# Supplementary Note: Antibody Recognition of a Mixed-Charge Surface on an Exosome Protein

## The chemical problem

The target was an exosome protein from *Thermosphaera aggregans*, and the binder was an antibody Fv with a heavy chain (HC) and a light chain (LC). The site set acids beside bases: Glu52, Asp100, Asp124 and Asp126 lay among Arg98, Arg102, Arg105, Arg109 and Lys130. Between them were greasier surfaces, notably Leu54, Phe57, Tyr58, Ile62, Leu97 and Tyr107. A binder therefore had to match charges of both signs while also covering apolar and aromatic groups. All structures and outcomes here were computed, not measured, and any of them may be mistaken.

Target sequence: MASSREDKRRVVVKSVEVTTSCHSTEDCEKVRTALLNLLPKTLHSDVKISAETLHGFYGNRILLMKTETTNGDLLLKHLAESLSETEKSILSASFKLRYDARTGRLYLRFSKQDAYMGSLRLLDSDDVVKVVVHFSNAKREEEVKTLLRQIGLIR

Starting design: VH: QVQLVESGGGVVKPGGSLRVSCVVSGFTFSGYEMHWVRQAPGKGLEWVSSISSDGSYTNYAESVKGRFTISRDNAKNSLYLQMNSLRAEDTAVYYCAREELSLPSSNLLDPWGQGTLVTVSS VL: QAVVTQPPSVSGAPGQRVIISCTGSGSNGVGGFSVHWYQQLPGTAPKLLIYGNNKRLSGVPDRFSGSKSGTSASLAITGLQAEDEADYYCQSSDLRDRLVFGGGTKLTVL

Predicted starting complex, target first:
Amino acid sequence: MASSREDKRRVVVKSVEVTTSCHSTEDCEKVRTALLNLLPKTLHSDVKISAETLHGFYGNRILLMKTETTNGDLLLKHLAESLSETEKSILSASFKLRYDARTGRLYLRFSKQDAYMGSLRLLDSDDVVKVVVHFSNAKREEEVKTLLRQIGLIR
Amino acid sequence: QVQLVESGGGVVKPGGSLRVSCVVSGFTFSGYEMHWVRQAPGKGLEWVSSISSDGSYTNYAESVKGRFTISRDNAKNSLYLQMNSLRAEDTAVYYCAREELSLPSSNLLDPWGQGTLVTVSS
Amino acid sequence: QAVVTQPPSVSGAPGQRVIISCTGSGSNGVGGFSVHWYQQLPGTAPKLLIYGNNKRLSGVPDRFSGSKSGTSASLAITGLQAEDEADYYCQSSDLRDRLVFGGGTKLTVL
Repeated sequence: MASSREDKRRVVVKSVEVTTSCHSTEDCEKVRTALLNLLPKTLHSDVKISAETLHGFYGNRILLMKTETTNGDLLLKHLAESLSETEKSILSASFKLRYDARTGRLYLRFSKQDAYMGSLRLLDSDDVVKVVVHFSNAKREEEVKTLLRQIGLIR
Repeated sequence: QVQLVESGGGVVKPGGSLRVSCVVSGFTFSGYEMHWVRQAPGKGLEWVSSISSDGSYTNYAESVKGRFTISRDNAKNSLYLQMNSLRAEDTAVYYCAREELSLPSSNLLDPWGQGTLVTVSS
Repeated sequence: QAVVTQPPSVSGAPGQRVIISCTGSGSNGVGGFSVHWYQQLPGTAPKLLIYGNNKRLSGVPDRFSGSKSGTSASLAITGLQAEDEADYYCQSSDLRDRLVFGGGTKLTVL
């Protein structure tokens, strides 16, 4: 396994999935705006948001909104430009809790309310905008951290 | 009426493989995330795996990662758990459960199936 | 990965009040995430009692109540009855949407 350069290819962002839910008590156009604000404005006109109706425990309708992009490096740069230094420090300190090394996936959670208002704030709660970053060639956690430092998302 | 029915449990030797299934009815299966939870005899509940409504995302407990594979067939209203390289500690009742969304919470499991017993014994 | 701890057993006489604690460790177990409570009667599948920290499932007696503060959650059962004898599990989740169950608490009605 002291192998070819192809076996040790650099980490890349394969895709990013952004999901949130609109509960029956919420304005779904505002929730849609919150989801869109996770993406750079240059992608807004081309983004496709799928919507799927789910049934809550009391039979209430819940609208699951999801989009996925292969322009994940642009999305991560948008996050790096939008997050405060405090938020980046929180992400850096909690990276091991958010990153699954076996699947190469990073899990981020953002306040729906702040996202609707146009700012991005990490929020470790149930009712959030979820971002799942899928990395290719991500065999070691430190390789992912190196990429994220280069982007400016962590310290 | 909502029903979750597990099947495919049985006795298997260590290192062997087994596939358990869960057939659902009474709800739109393709609209829900699904979970496997297991319970060793006389022990507590242990979350095993989950799969998104369209099957595009899966998640696993560390204890089973690399050995177990969750999958679903929405056309057949069926959830599966392929278990490979089985060990004695995998002996448990395996429950399928539906993830239910409620304000303001998520990762709520309701309902659960009756379970199917997997015994890993030499 | 988050760890959720429950006492292995509690007991009470009929009519008494018991409290089952659920305590998270790590940065994200019980903390910012909702806690759900399940009852498991002997030989049966778990059944949801309390969801979203403090909301009772329809049909659950109001003598069952849930609460959460910080990294600790509690299930309280007042007016204890013989049929309450069961195992009780709290459940939370982590930042990667993995579910975390407490170890379970056996309630014995004396």

Residues were numbered sequentially along each chain, not by an antibody numbering scheme. Each trial was compared with the parent, the best design up to that point, which at first was the starting design.

## LC CDR3 and the charged face

Trial 1 combined two LC substitutions, L57I in CDR2 and R96E in CDR3. Together they were expected to reduce affinity greatly, and the parent was kept. In the parent, LC Arg96 packed against target Leu97, Arg98, Tyr99, Asp100 and Tyr107. Its side chain also hydrogen-bonded to the backbone of Tyr99 and formed a salt bridge with Asp100, whereas LC Leu57 had no steady contact. The modelled complex of the double variant was too uncertain for its contacts to be read. Glu96 would have put a negative charge near target Asp100, a likely source of repulsion, but the two substitutions were not separated.

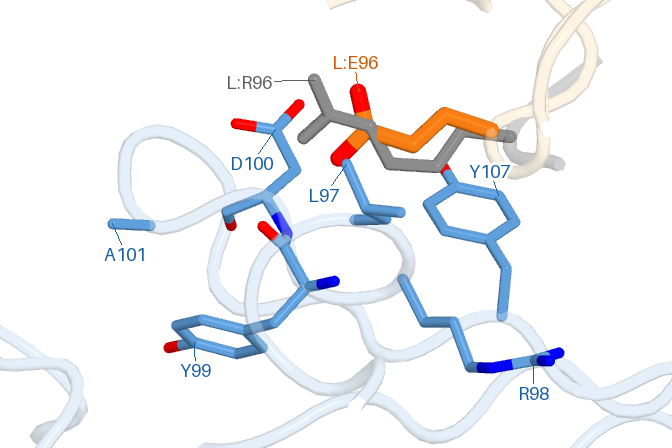
Close-up of LC R96E, with the old side chain in gray, the new one in orange and target residues Leu97, Arg98, Tyr99, Asp100, Ala101 and Tyr107 in blue. The close-ups each come from a single predicted structure, whose polar contacts are dashed; the text counts only contacts that most of the models share.

Trial 2 made the single substitution LC D97G, also in CDR3. A large predicted loss followed, so the parent did not change. LC Asp97 had formed salt bridges with target Arg109 and Lys130. Glycine has no side chain and could not replace them, which probably left two basic residues without their acidic partner. Here too, no reliable placement of the variant was obtained.

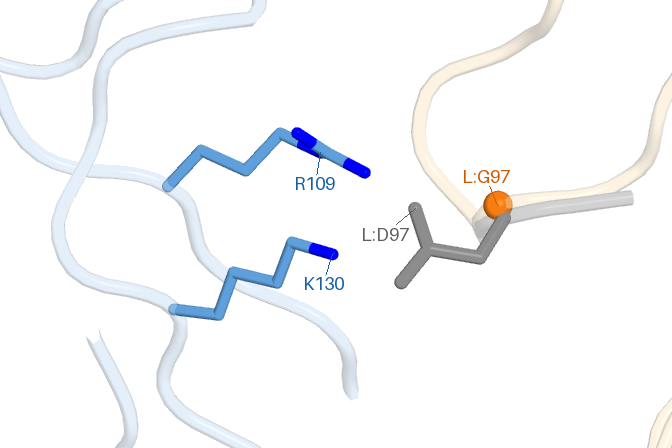
Close-up of LC D97G beside target Arg109 and Lys130.

## HC CDR3 and the apolar patch

Trial 3 tested HC L101Y, in CDR3. It was expected to enhance affinity and became the new parent. The original leucine packed on target Leu54. Tyr101 kept that contact, added packing on Ile62, and paired with Phe57 through a backbone-to-backbone hydrogen bond. Nearby, HC Ser102 and HC Leu108 now packed on Phe57, while the side chain of HC Tyr32 lost its hydrogen bond to the backbone of His55. The larger, aromatic side chain probably suited this apolar patch by covering more of it.

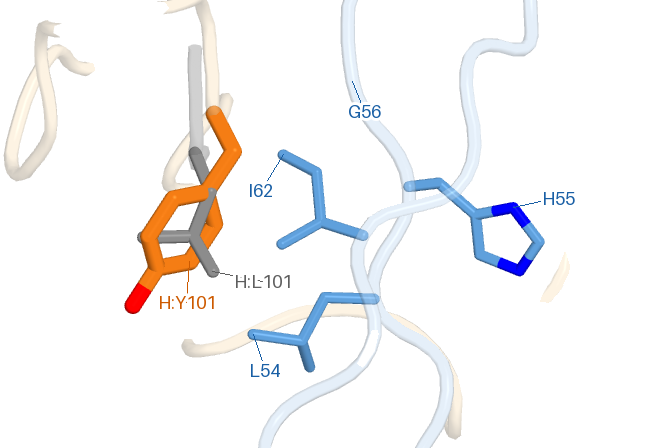
Close-up of HC L101Y with target Leu54, His55, Gly56 and Ile62.

## HC CDR1 and LC CDR3

Trial 4 joined HC G31K, in CDR1, to LC R96I, in CDR3. The pair gave a predicted gain and was carried forward as the parent. HC Gly31 had sat loosely near target Thr53, Leu54 and His55; Lys31 made only a loose approach to Glu52. LC Ile96 gave up the salt bridge with Asp100 and the hydrogen bond to Tyr99, but still packed on Arg98, Asp100 and Tyr107. Elsewhere, HC Pro104 gained packing on His23 and Asp127, while HC Ser53 lost a hydrogen bond to Glu52 and HC Tyr101 lost its packing on Ile62. The new lysine may have been drawn to the acidic Glu52, but the contacts did not show which substitution was responsible for the gain.

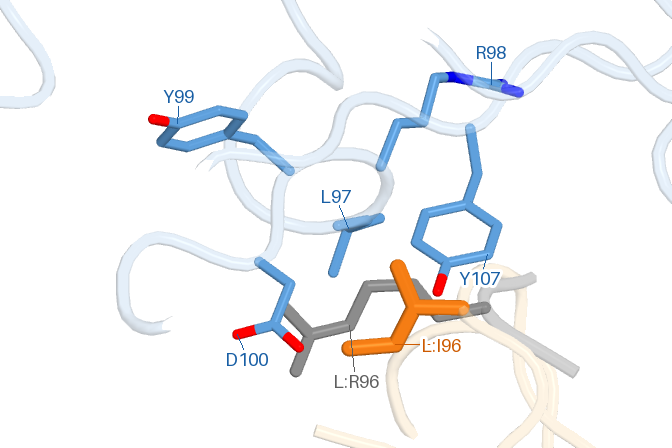
Close-up of LC R96I with target Leu97, Arg98, Tyr99, Asp100 and Tyr107.

## LC CDR1 and CDR3 together

Trial 5 paired LC S27T, in CDR1, with LC D97Q, in CDR3. This combination was expected to hurt binding, and the parent stood. Thr27 gained a hydrogen bond to target Asp124, where Ser27 had only brushed Leu97. At position 97, Gln still packed on Tyr107 and formed a hydrogen bond to Lys130, but both salt bridges, to Arg109 and Lys130, were gone. A neutral amide probably made a weaker partner for these bases than an acid did. HC Pro104 also lost its packing on His23 and Asp127, so the loss could not be assigned to one substitution.

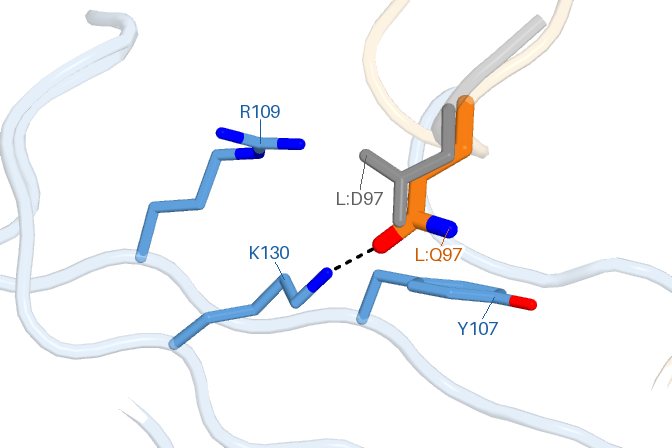
Close-up of LC D97Q with target Tyr107, Arg109 and Lys130.

Trial 6 introduced LC L95Y, in CDR3. Affinity was predicted to fall, and the parent was retained. Tyr95 kept all of leucine's contacts: packing on target Leu97, Arg98 and Asp124, and a backbone hydrogen bond to Arg109. It even added a hydrogen bond to Asp124. At a distance, HC Leu103 gained packing on His23 and Ile62, while HC Glu100 no longer packed on Phe57. These contacts did not account for the predicted loss.

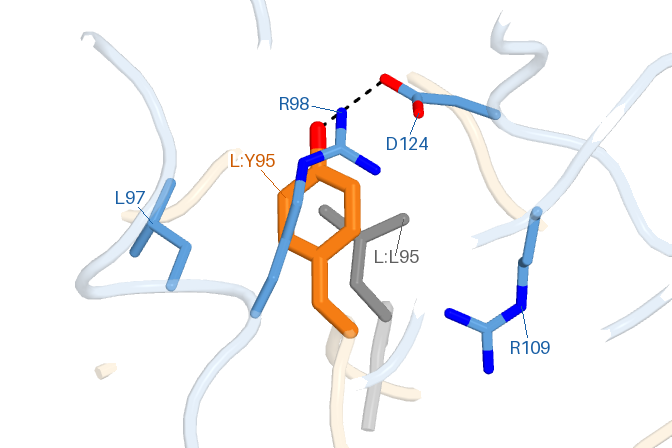
Close-up of LC L95Y with target Leu97, Arg98, Arg109 and Asp124.

## HC CDR2 and LC CDR3

Trial 7 combined HC N59I, in CDR2, with LC I96L, in CDR3. No meaningful change in affinity was predicted, and the parent was left in place. HC residue 59 made only loose contact in either form, near target Asp100 as Asn and near Tyr107 as Ile. LC Leu96 kept the packing of Ile96 on Arg98, Asp100 and Tyr107 and extended it to Leu97 and Tyr99. Leucine and isoleucine are similar in size and polarity, which may be why the exchange mattered little.

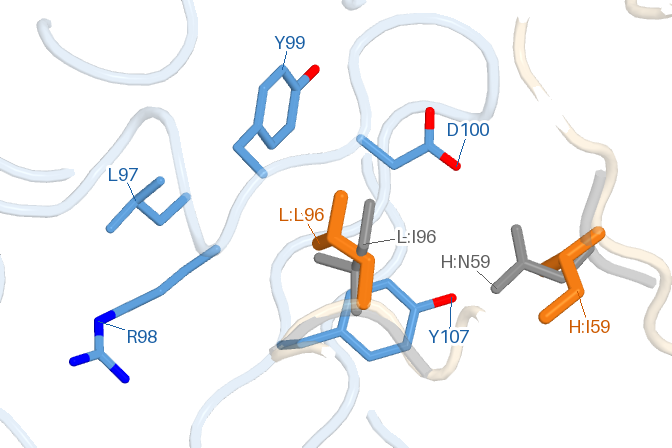
Close-up of LC I96L and HC N59I with target Leu97, Arg98, Tyr99, Asp100 and Tyr107.

## LC CDR1 against the acidic strand

Trial 8 examined LC F33Y, in CDR1. The substitution was expected to reduce affinity severely, so the parent was unchanged. LC Phe33 had packed on target Arg109, Asp124, Ser125 and Asp126. Tyr33 kept packing only on Arg109, to which it also hydrogen-bonded. LC Tyr51 and LC Leu57 lost their packing on Tyr58 and Phe57. The added polar hydroxyl was probably poorly accommodated where the plain aromatic ring had packed.

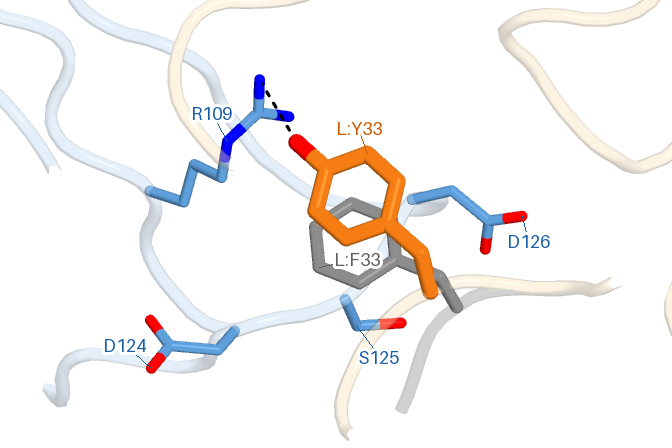
Close-up of LC F33Y with target Arg109, Asp124, Ser125 and Asp126.

## HC CDR3 and Phe57

Trial 9 replaced a CDR3 acid through HC E100T. A predicted loss resulted, and the parent remained. The side chain of HC Glu100 had hydrogen-bonded to the backbone of target Phe57 and packed on its ring. Thr100 made only slight contact with Phe57. Being shorter, threonine probably could not maintain both interactions.

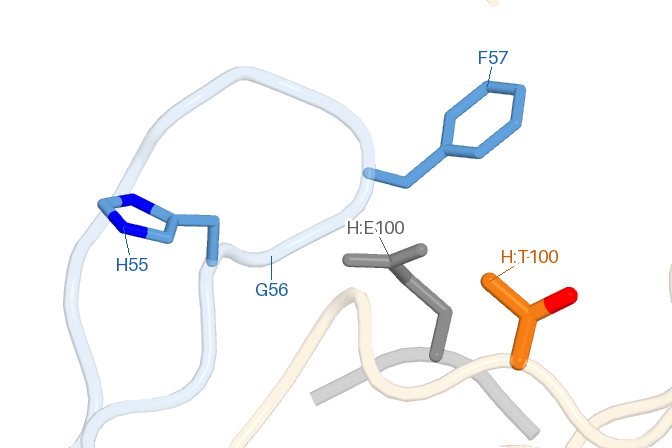
Close-up of HC E100T with target His55, Gly56 and Phe57.

## HC CDR3 and LC CDR1

Trial 10 coupled HC S102G, in CDR3, with LC G32D, in CDR1. Predicted affinity was essentially unaltered, and the parent was kept. HC Ser102 had packed on target Phe57, whereas Gly102 lay only loosely near Ile62. At LC position 32, a backbone hydrogen bond to Ser125 gave way to a backbone-to-backbone one with Asp124. HC Pro104 and LC Leu95 lost contacts as well. Why these losses carried no predicted cost was not clear from the contacts.

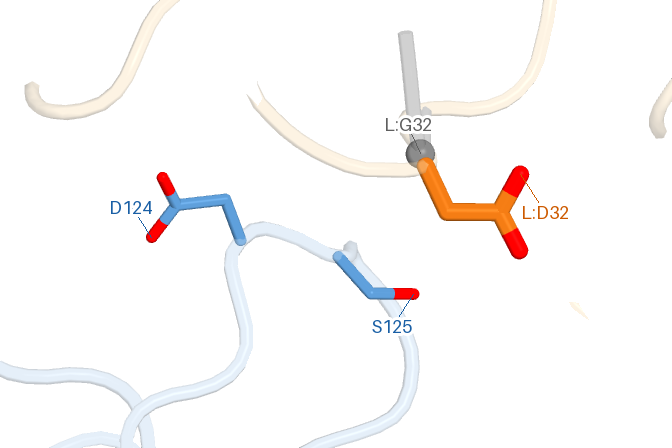
Close-up of LC G32D with target Asp124 and Ser125.

Trial 11 changed LC Asn28, in CDR1, through N28F. The predicted effect was neutral, and the parent was not replaced. Neither side chain made steady contact with the target, so even a large shift in size and polarity had little to act on.

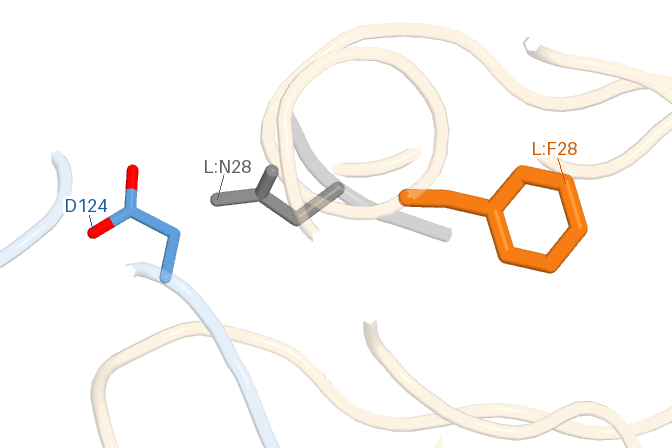
Close-up of LC N28F near target Asp124.

## The tip of HC CDR3

Trial 12 made HC S105G, in CDR3. It was expected to help, and the variant became the parent. Residue 105 itself only skimmed target Asp126 before and after. The differences lay around it: HC Pro104 packed on Ile62 but no longer on Asp127, HC Ser106 packed on Asp126, and the backbone of HC Thr58 hydrogen-bonded to Arg105. The smaller glycine may have given its neighbors room to settle against the target.

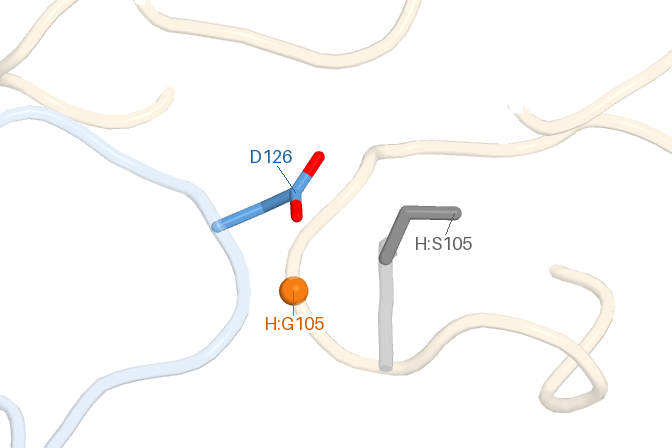
Close-up of HC S105G near target Asp126, with the old binder laid onto the new pose.

Trial 13 returned to the same position with HC G105T. A predicted loss was recorded, and the glycine parent was retained. Thr105 made loose contact with target His23 and Asp126. Meanwhile, HC Pro104 lost its packing on Ser21 and Ile62, and HC Ser106 lost its packing on Asp126. Added bulk probably disturbed the loop more than its own slight contacts could repay.

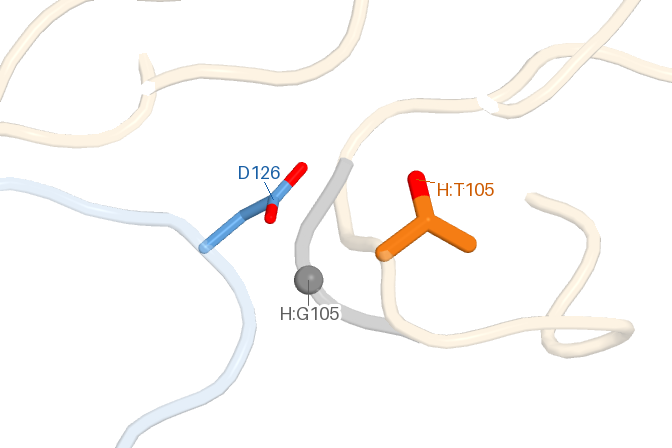
Close-up of HC G105T near target Asp126.

## HC CDR1 and the aromatic edge

Trial 14 tested HC Y32F, in CDR1. It was predicted to leave affinity about the same, and the parent was not displaced. In this parent, HC Tyr32 only grazed target His55. Phe32 packed on Phe57 instead, while the backbone hydrogen bond from HC Thr58 to Arg105 disappeared. The tyrosine hydroxyl was no longer bonded to the target, so removing it probably cost little.

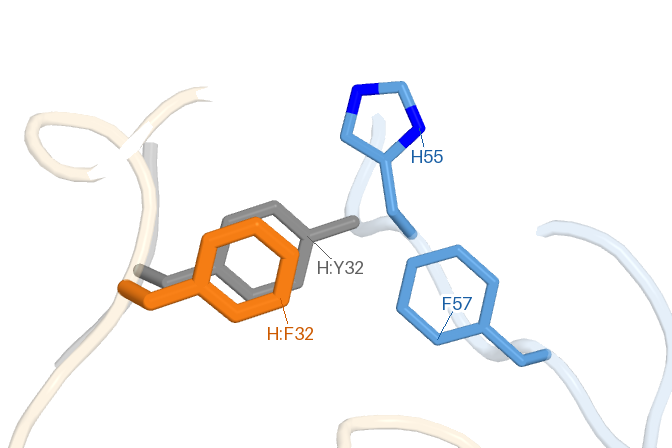
Close-up of HC Y32F with target His55 and Phe57.

## The assembled interface

The best design overall was the parent from trial 12, which carried HC G31K/L101Y/S105G and LC R96I. It was predicted to bind far better than the starting design, and its modelled interface was confident.

Final design: VH: QVQLVESGGGVVKPGGSLRVSCVVSGFTFSKYEMHWVRQAPGKGLEWVSSISSDGSYTNYAESVKGRFTISRDNAKNSLYLQMNSLRAEDTAVYYCAREEYSLPGSNLLDPWGQGTLVTVSS VL: QAVVTQPPSVSGAPGQRVIISCTGSGSNGVGGFSVHWYQQLPGTAPKLLIYGNNKRLSGVPDRFSGSKSGTSASLAITGLQAEDEADYYCQSSDLIDRLVFGGGTKLTVL

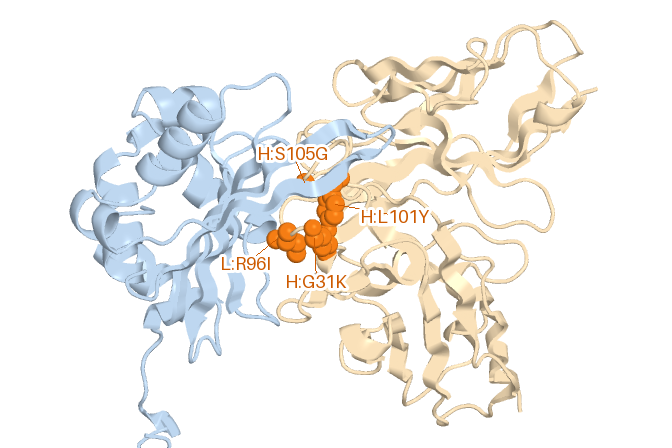
The whole final complex, with the target in pale blue, the binder in pale orange and the side chains that differ from the start as orange spheres.

## What this target wants from a binder

The predictions favored an acid at LC 97, facing target Arg109 and Lys130. Glycine there was very costly, and glutamine was also unfavorable, though it was tested alongside S27T. At LC 33 they favored phenylalanine over tyrosine, and at LC 95 leucine over tyrosine, the latter for reasons the contacts did not reveal.

LC 96 appeared to accept a medium-sized apolar side chain, either isoleucine or leucine, against Arg98, Asp100 and Tyr107. A glutamate near Asp100 looked best avoided, although every substitution at this position was tested with a partner.

On the heavy chain, the predictions favored tyrosine at 101 against Leu54, glutamate at 100 to engage Phe57, and glycine at 105, where serine and threonine both ranked lower. Position 32 tolerated tyrosine or phenylalanine. The value of lysine at 31 remained open, since it was only tested together with LC R96I.

Overall, the predictions favored acids opposite the basic residues, apolar or aromatic side chains over the greasy patches, and little bulk at the tip of HC CDR3.